# Designing a Minibinder for a Gemmata RelE/ParE Toxin

The target is a type II toxin-antitoxin system RelE/ParE family toxin from Gemmata.

Target sequence: MSAVVSPAAQADTMAIALWYDQQPGRYGTAFNEAVRSAIRAISDAPRQFPPAEDAPTGREFREYFIERFQRRVIYQVRGEDVLVVAVIHSSRRPGAWHRNLPADPPSETT

Starting binder: MLTKKERRFLEAFEIFSQANGGKPPTAKDLKEIVREARKALPTESERRAVLKNLKKLVKNYPRIKKEAKQ

Co-folded model of the target and the binder:
Amino acid sequence: MSAVVSPAAQADTMAIALWYDQQPGRYGTAFNEAVRSAIRAISDAPRQFPPAEDAPTGREFREYFIERFQRRVIYQVRGEDVLVVAVIHSSRRPGAWHRNLPADPPSETT
Amino acid sequence: MLTKKERRFLEAFEIFSQANGGKPPTAKDLKEIVREARKALPTESERRAVLKNLKKLVKNYPRIKKEAKQ
């Protein structure tokens, strides 16, 4: 099983970690490690976690919830592969992540 | 010589490089990361503050990467 992280999800994580480092507590490193752990858990058992309730039809999207930071890690299951497409706050509007979805294969080859 | 922000940026970026087969970022990847980051934060003031720092970090990525290996 291999996981790929989209530029949108990379951007989400980088922006949030920088934001946490500007806040009291400076939790940017802890946030990065939580995302790393989430990606590892997703890669280990991609169908272990629940479907994303706000997902568009026709594609298999699931989510890992980072409880400490209240973030949803949204990923698409593509057969034996996984594509992480967003890392968003649980309070964001349903479907806020739809605009950033990469096309289905072969977009992974680039 | 890396600042704390530079170190944070590199840590986050390396998480995704390792997941993506260890490929270094292209100029297209870096440009897309800046474009997408404005969507990650809920308010305009948070976006403005973070995006300024992120754009600087992305622009300086070659230097940051090089210094991290020293």

Every structure and binding outcome here is a computed prediction, with no measurement behind it.

## The binder's first two helices

We want a binder at least as good as the starting one, our parent sequence. Does R8→K + I15→Y clear that bar? No, it is predicted to fall short. Helix 1 keeps its charge and gains an aromatic ring, but neither design can be placed reliably on the target, so contacts offer no explanation.

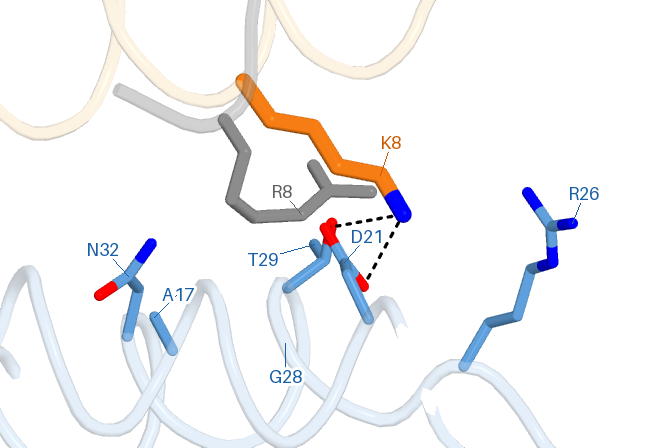
R8→K near target D21, T29 and N32, with the old side chain gray, the new one orange and target residues blue. Here and below, any dashes link polar atoms that lie close in one sampled model; the text follows the consensus of the predictions, so the two can differ.

Can A12→L + A19→E out-bind the parent sequence? No, predicted binding weakens. Two small helix 1 side chains grow, one acquiring a charge, and the binder's placement remains uncertain.

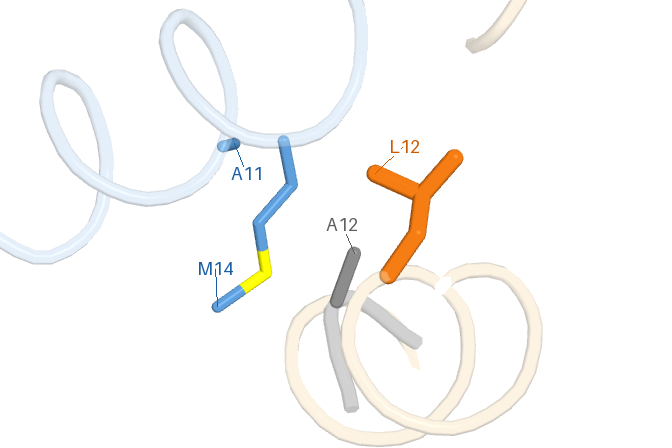
A12→L near target A11 and M14, with the old binder laid onto the new pose.

Is E11→H + E32→Y + I33→Q better, worse or a tie? Worse, by prediction. Helices 1 and 2 each lose an acid, and position 33 turns polar. Without a dependable structure, we cannot say which matters.

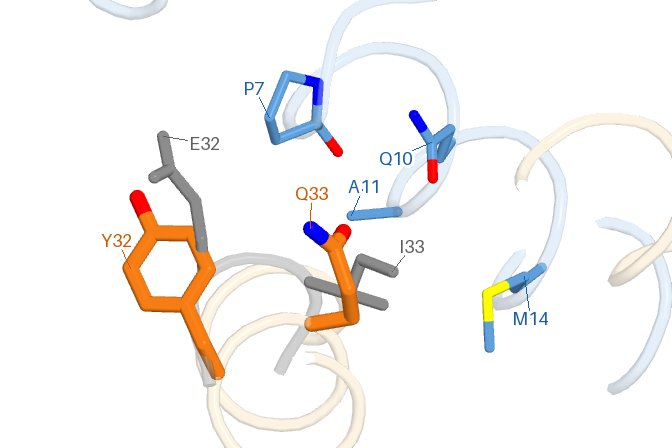
E32→Y + I33→Q near target P7, Q10, A11 and M14.

Should we keep Q18→E + E44→H, cut it, or be indifferent? Keep it: predicted binding improves, making this the parent sequence. The binder now has a credible pose, with E18 on helix 1 forming salt bridges to target R36 and R40. H44, in a loop, only grazes target R92. An acid meeting arginines seems the likelier cause, though the changes come together.

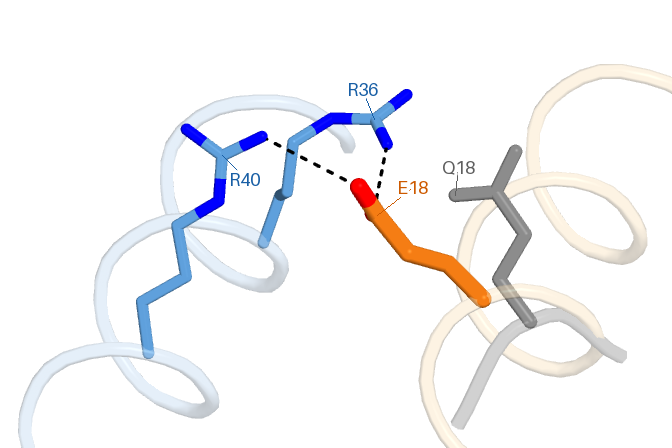
Q18→E beside target R36 and R40.

Does K5→E + I33→V + S45→P at least match the parent sequence? Yes, it is predicted to far surpass it, and all three changes carry forward. On helix 2, the smaller V33 still rests against target P7, Q10 and A11 but lets go of M14. Position 5 stays against target L18, and position 45 makes no lasting contact either way. Elsewhere, binder H44 gains packing and a hydrogen bond with target R92, and binder R47 reaches target A15. Proline may steady the start of helix 3, but its effect is not isolated.

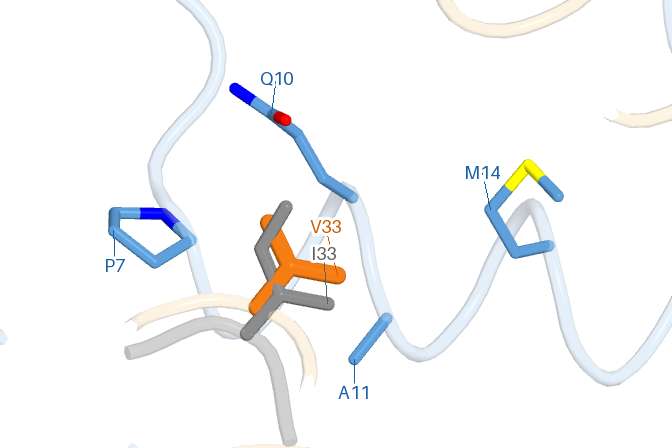
I33→V beside target P7, Q10, A11 and M14.

## Around target P7, T29 and R99

Can A19→L + E36→R beat the new parent sequence? No, it is predicted to fall far short, and no reliable pose remains. Binder A19 lightly touches a patch including target V5 and I39, while binder E36 lies against target P7 and A8. Crowding at the first site or reversed charge at the second could be responsible.

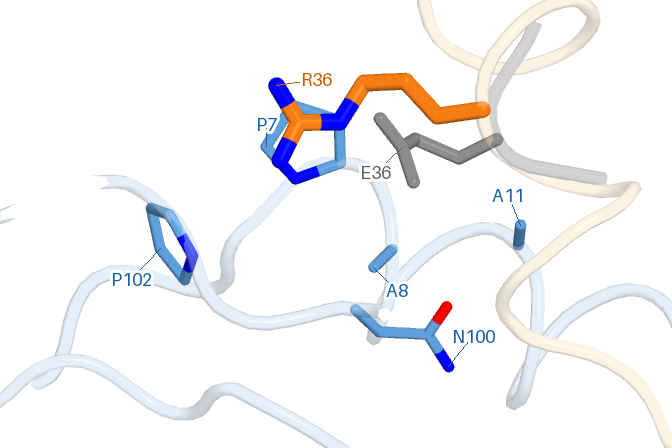
E36→R near target P7, A8 and N100, with the variant laid onto the earlier design's pose.

Better, worse or a tie for R8→Y + E11→D + E46→D? Far worse in the prediction, with the placement again uncertain. In the parent sequence, R8 forms a salt bridge with target D21, and both R8 and E11 hydrogen-bond to target T29 and N32. Tyrosine lacks the charge and aspartate has less reach, so this network probably suffers. Binder E46 has no regular partner at this stage.

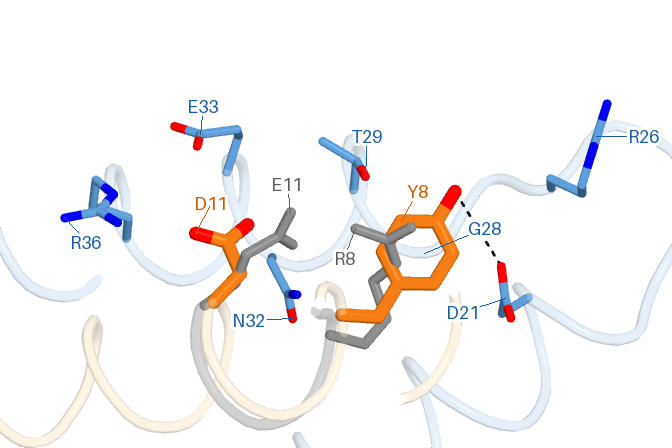
R8→Y + E11→D near target D21, T29 and N32.

What is your call on A12→S + F13→V + T43→D? Keep it: computed binding improves, and this becomes the parent sequence. At the end of helix 2, D43 replaces faint contacts with salt bridges to target R93 and R99. Binder S12 stays on target M14 and adds a hydrogen bond to target N32, while binder V13 nearly leaves that methionine. Helix 3 also gains packing, V50 on target W19 and L57 on target L18. These gains plausibly outweigh the lost ring.

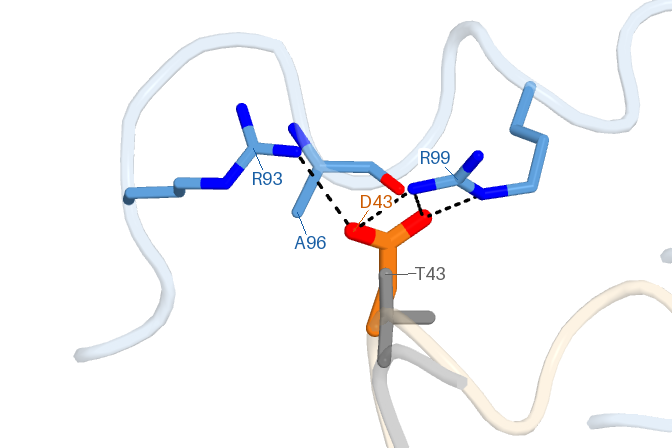
T43→D beside target R93, A96 and R99.

Does A19→M + E46→W hold its own against the parent sequence? No, predicted binding is much weaker. Binder M19 settles against target V5 and I39, and binder W46 against target W19. However, the salt bridge that E46 now makes with target R92 disappears, as does binder H44's hydrogen bond to that arginine. Extra hydrophobic contact apparently does not compensate.

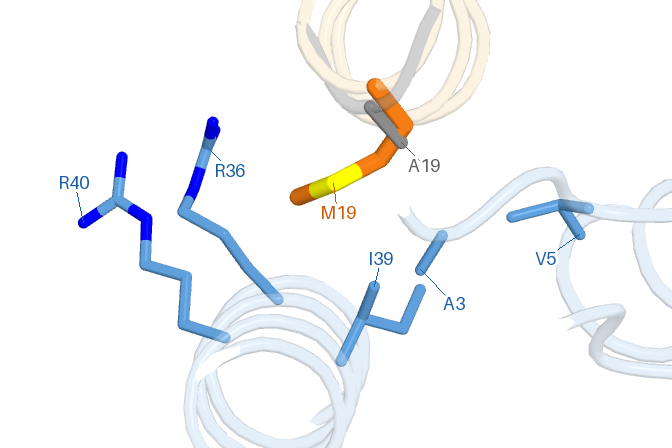
A19→M near target A3, V5 and I39.

Can V33→Q + E36→Y bind more tightly than the parent sequence? No, it is expected to bind far less well. Binder Q33 adds a hydrogen bond to target Q10 and reaches M14. Binder Y36 lies against target N100 but loses the glutamate's hydrogen bond there. On helix 1, K4 and R8 lose hydrogen bonds to target D21 and N32, respectively, suggesting that the added bulk shifts the binder.

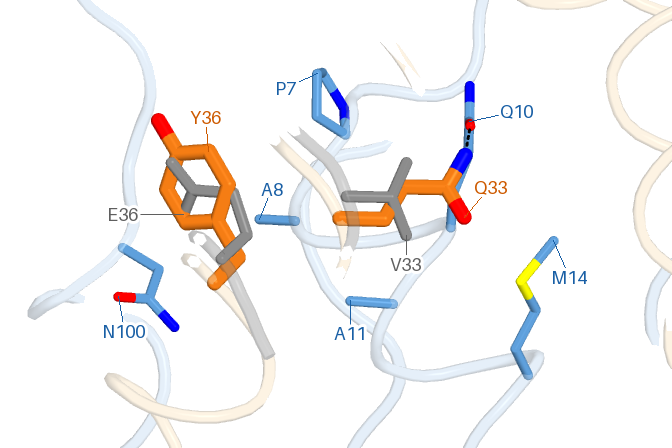
V33→Q + E36→Y near target P7, Q10, M14 and N100.

How would you rate F9→M + S12→A + E36→K? Much worse, as modelled. Positions 9 and 12 still touch target M14, but alanine cannot make serine's hydrogen bond to target N32, and the lysine retains only target P7. Binder D43 also loses its bridge to target R99. Lost polar contacts are a reasonable explanation.

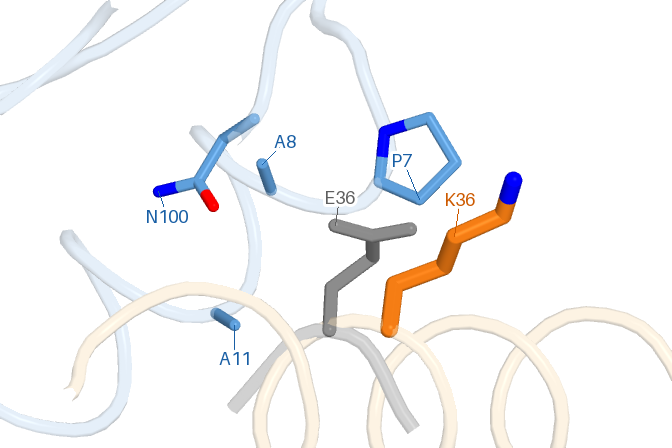
E36→K near target P7, A8 and N100.

## The target's first helix and C-terminal stretch

Keep or cut F16→I + E46→L + N53→I? Cut, since predicted binding worsens. The ring of binder F16 spans target V5, Q10, T13 and M14, whereas isoleucine reaches only Q10. On helix 3, L46 gives up the bridge to target R92. Binder I53 gains packing on target L18, seemingly too little in return.

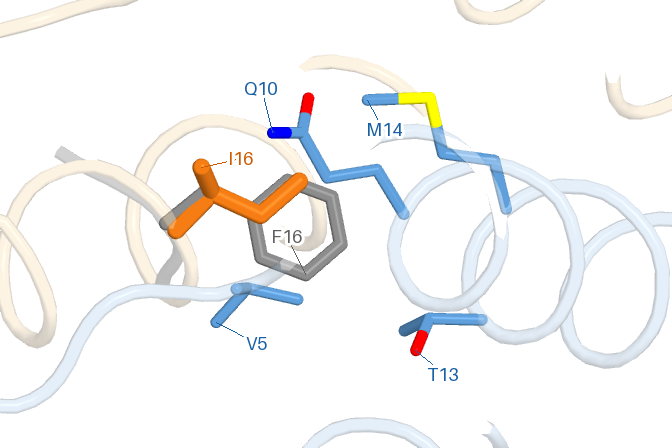
F16→I beside target V5, Q10, T13 and M14.

Is K39→H + P42→R at least as good as the parent sequence? No, its computed binding is weaker. Late in helix 2, H39 loses the lysine's hydrogen bond to the backbone of target R99, and binder R42 puts a positive charge beside that same arginine. Binder D43 trades target R93 for R92. Repulsion may contribute in so basic a region.

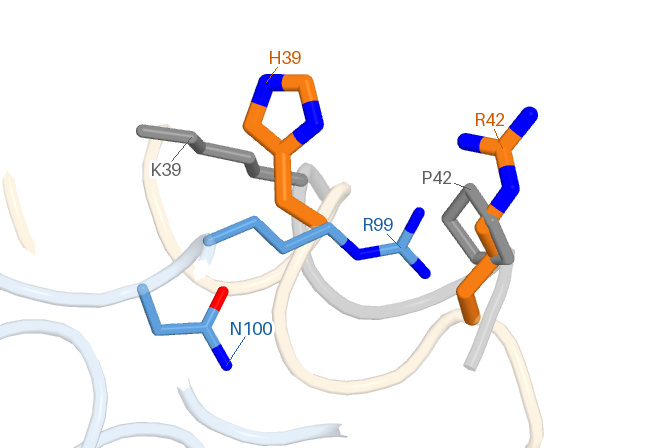
K39→H + P42→R beside target R99 and N100.

Can E32→R + A37→G outdo the parent sequence? No, it trails in the prediction. Locally little changes: position 32 still meets target P7, and position 37 still skims target A11. Yet binder D43 loses its salt bridges. Glycine may loosen helix 2, or the charge reversal may disfavor the approach to the target's arginines.

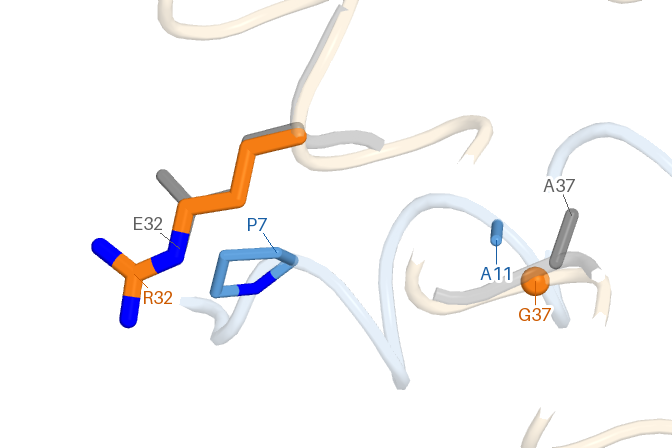
E32→R + A37→G beside target P7 and A11.

Where does E32→K + E36→R land: better, worse or level? Far worse, by prediction. Binder K32 leaves target P7, binder R36 only brushes target P7 and N100, and helix 1 loses hydrogen bonds too. This face of helix 2 appears to tolerate positive charge poorly.

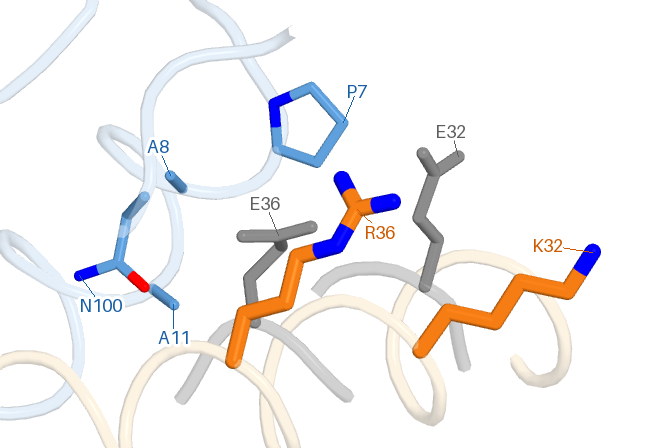
E32→K + E36→R near target P7, A8 and N100.

## Helix 1 against target M14, D21 and N32

Would you keep F9→N + E11→D + E36→D? Cut it: predicted binding drops sharply, and the pose becomes unreliable. Binder F9 had supplied a hydrophobic contact with target M14. Both acids keep their charge but shorten, so their hydrogen-bond partners, target T29, N32 and N100, may be out of reach.

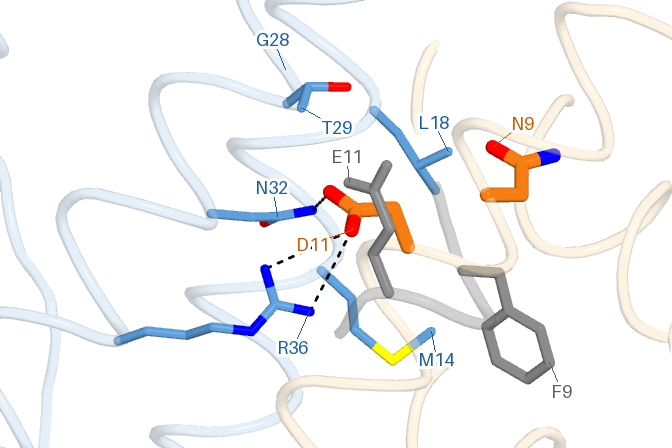
F9→N + E11→D near target M14, T29 and N32.

Does R8→T + E11→S + E36→L measure up to the parent sequence? No, modelled binding declines. Binder T8 hydrogen-bonds to target D21 in place of a salt bridge, and neither it nor binder S11 holds target T29. The leucine keeps target P7 and A8 but loses N100. New salt bridges, from binder K4 to target D21 and binder E14 to target R36, may soften the loss.

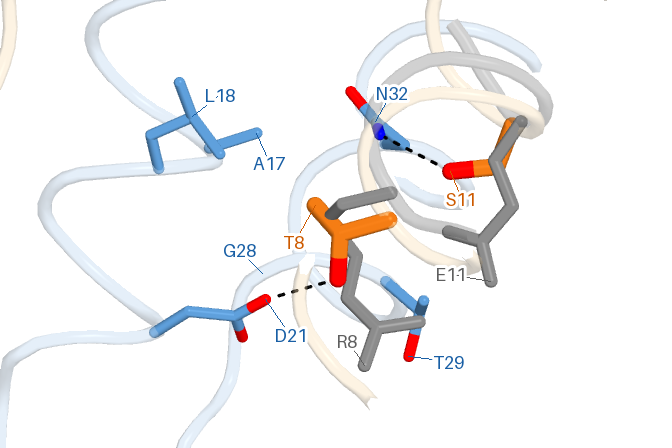
R8→T + E11→S near target D21, T29 and N32.

Can K4→H + E5→F + E18→D out-bind the parent sequence? No, the prediction is roughly a tie, so the parent sequence stays. Binder H4 hydrogen-bonds to target D21 and removes a like charge near target R26, while binder F5 spreads over target L18, D21 and Q22. The shorter acid at 18 keeps target R36 but loses R40. Gains and losses may cancel.

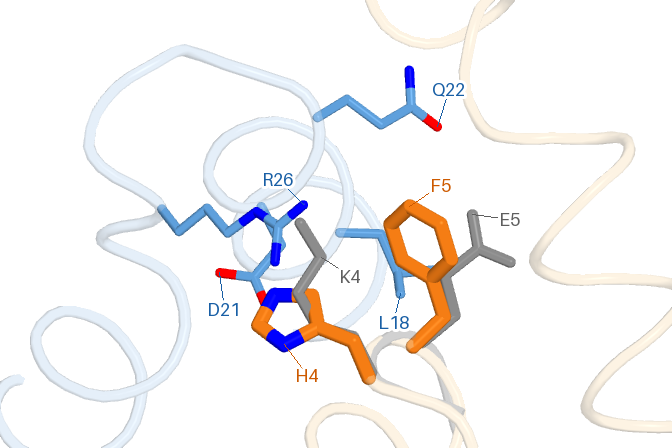
K4→H + E5→F beside target L18, D21, Q22 and R26.

Is S12→E + A37→G + L57→V a gain, a loss or a tie? A large predicted loss. Binder E12 preserves serine's contacts with target M14 and N32, and position 37 remains marginal. The shorter V57 no longer reaches target L18, and binder K4 and E5 lose their hold on target D21 and L18. Looser packing there may matter, though no single change can be blamed.

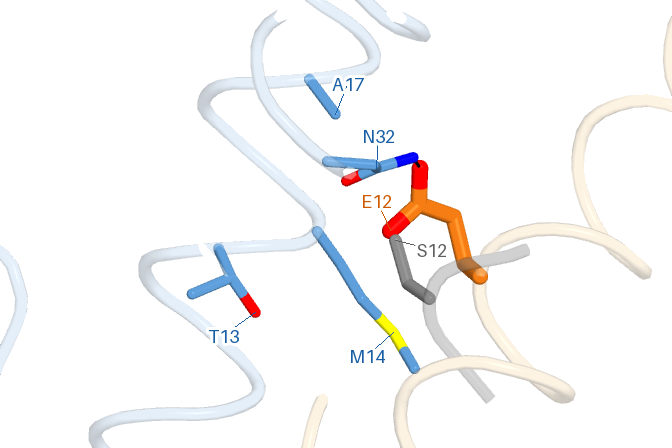
S12→E beside target T13, M14, A17 and N32.

## The whole interface

The best design carries K5→E + A12→S + F13→V + Q18→E + I33→V + T43→D + E44→H + S45→P. It is predicted to bind far better than the start, through a confidently modelled interface.

Final binder: MLTKEERRFLESVEIFSEANGGKPPTAKDLKEVVREARKALPDHPERRAVLKNLKKLVKNYPRIKKEAKQ

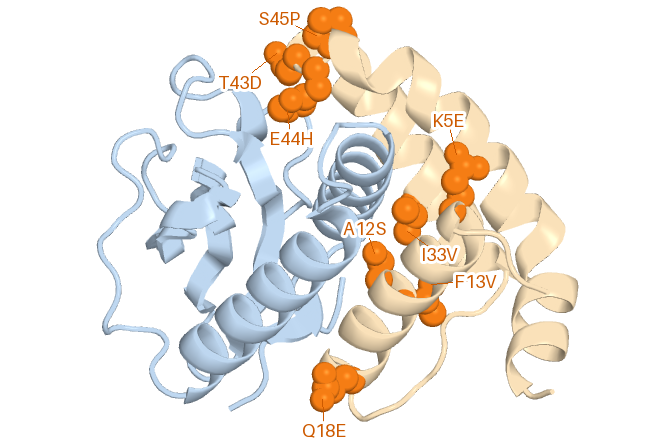
The final complex, with the target pale blue, the binder pale orange and side chains that differ from the start as orange spheres.

So what does this target want? The predictions favor acids facing its arginines: binder E18 for target R36 and R40, binder D43 for target R93 and R99, and binder E46, alongside H44, for target R92. In the other direction, binder R8 and R47 pair with target D21 and D12.

They also favor hydrophobic cover along the target's first helix, from binder F9, F16, a compact V33, V50, L54 and L57. Around that sit hydrogen bonds from binder E11 and S12 to target N32, and from binder E36 and K39 to target N100 and R99.

The predictions argue against positive charge at binder positions 32, 36 and 42, larger residues at 19, shorter ones at 11 and glycine at 37. Every variant replacing binder R8, E36 or E46 also fares worse. Since the changes always come in groups, each of these preferences remains an inference.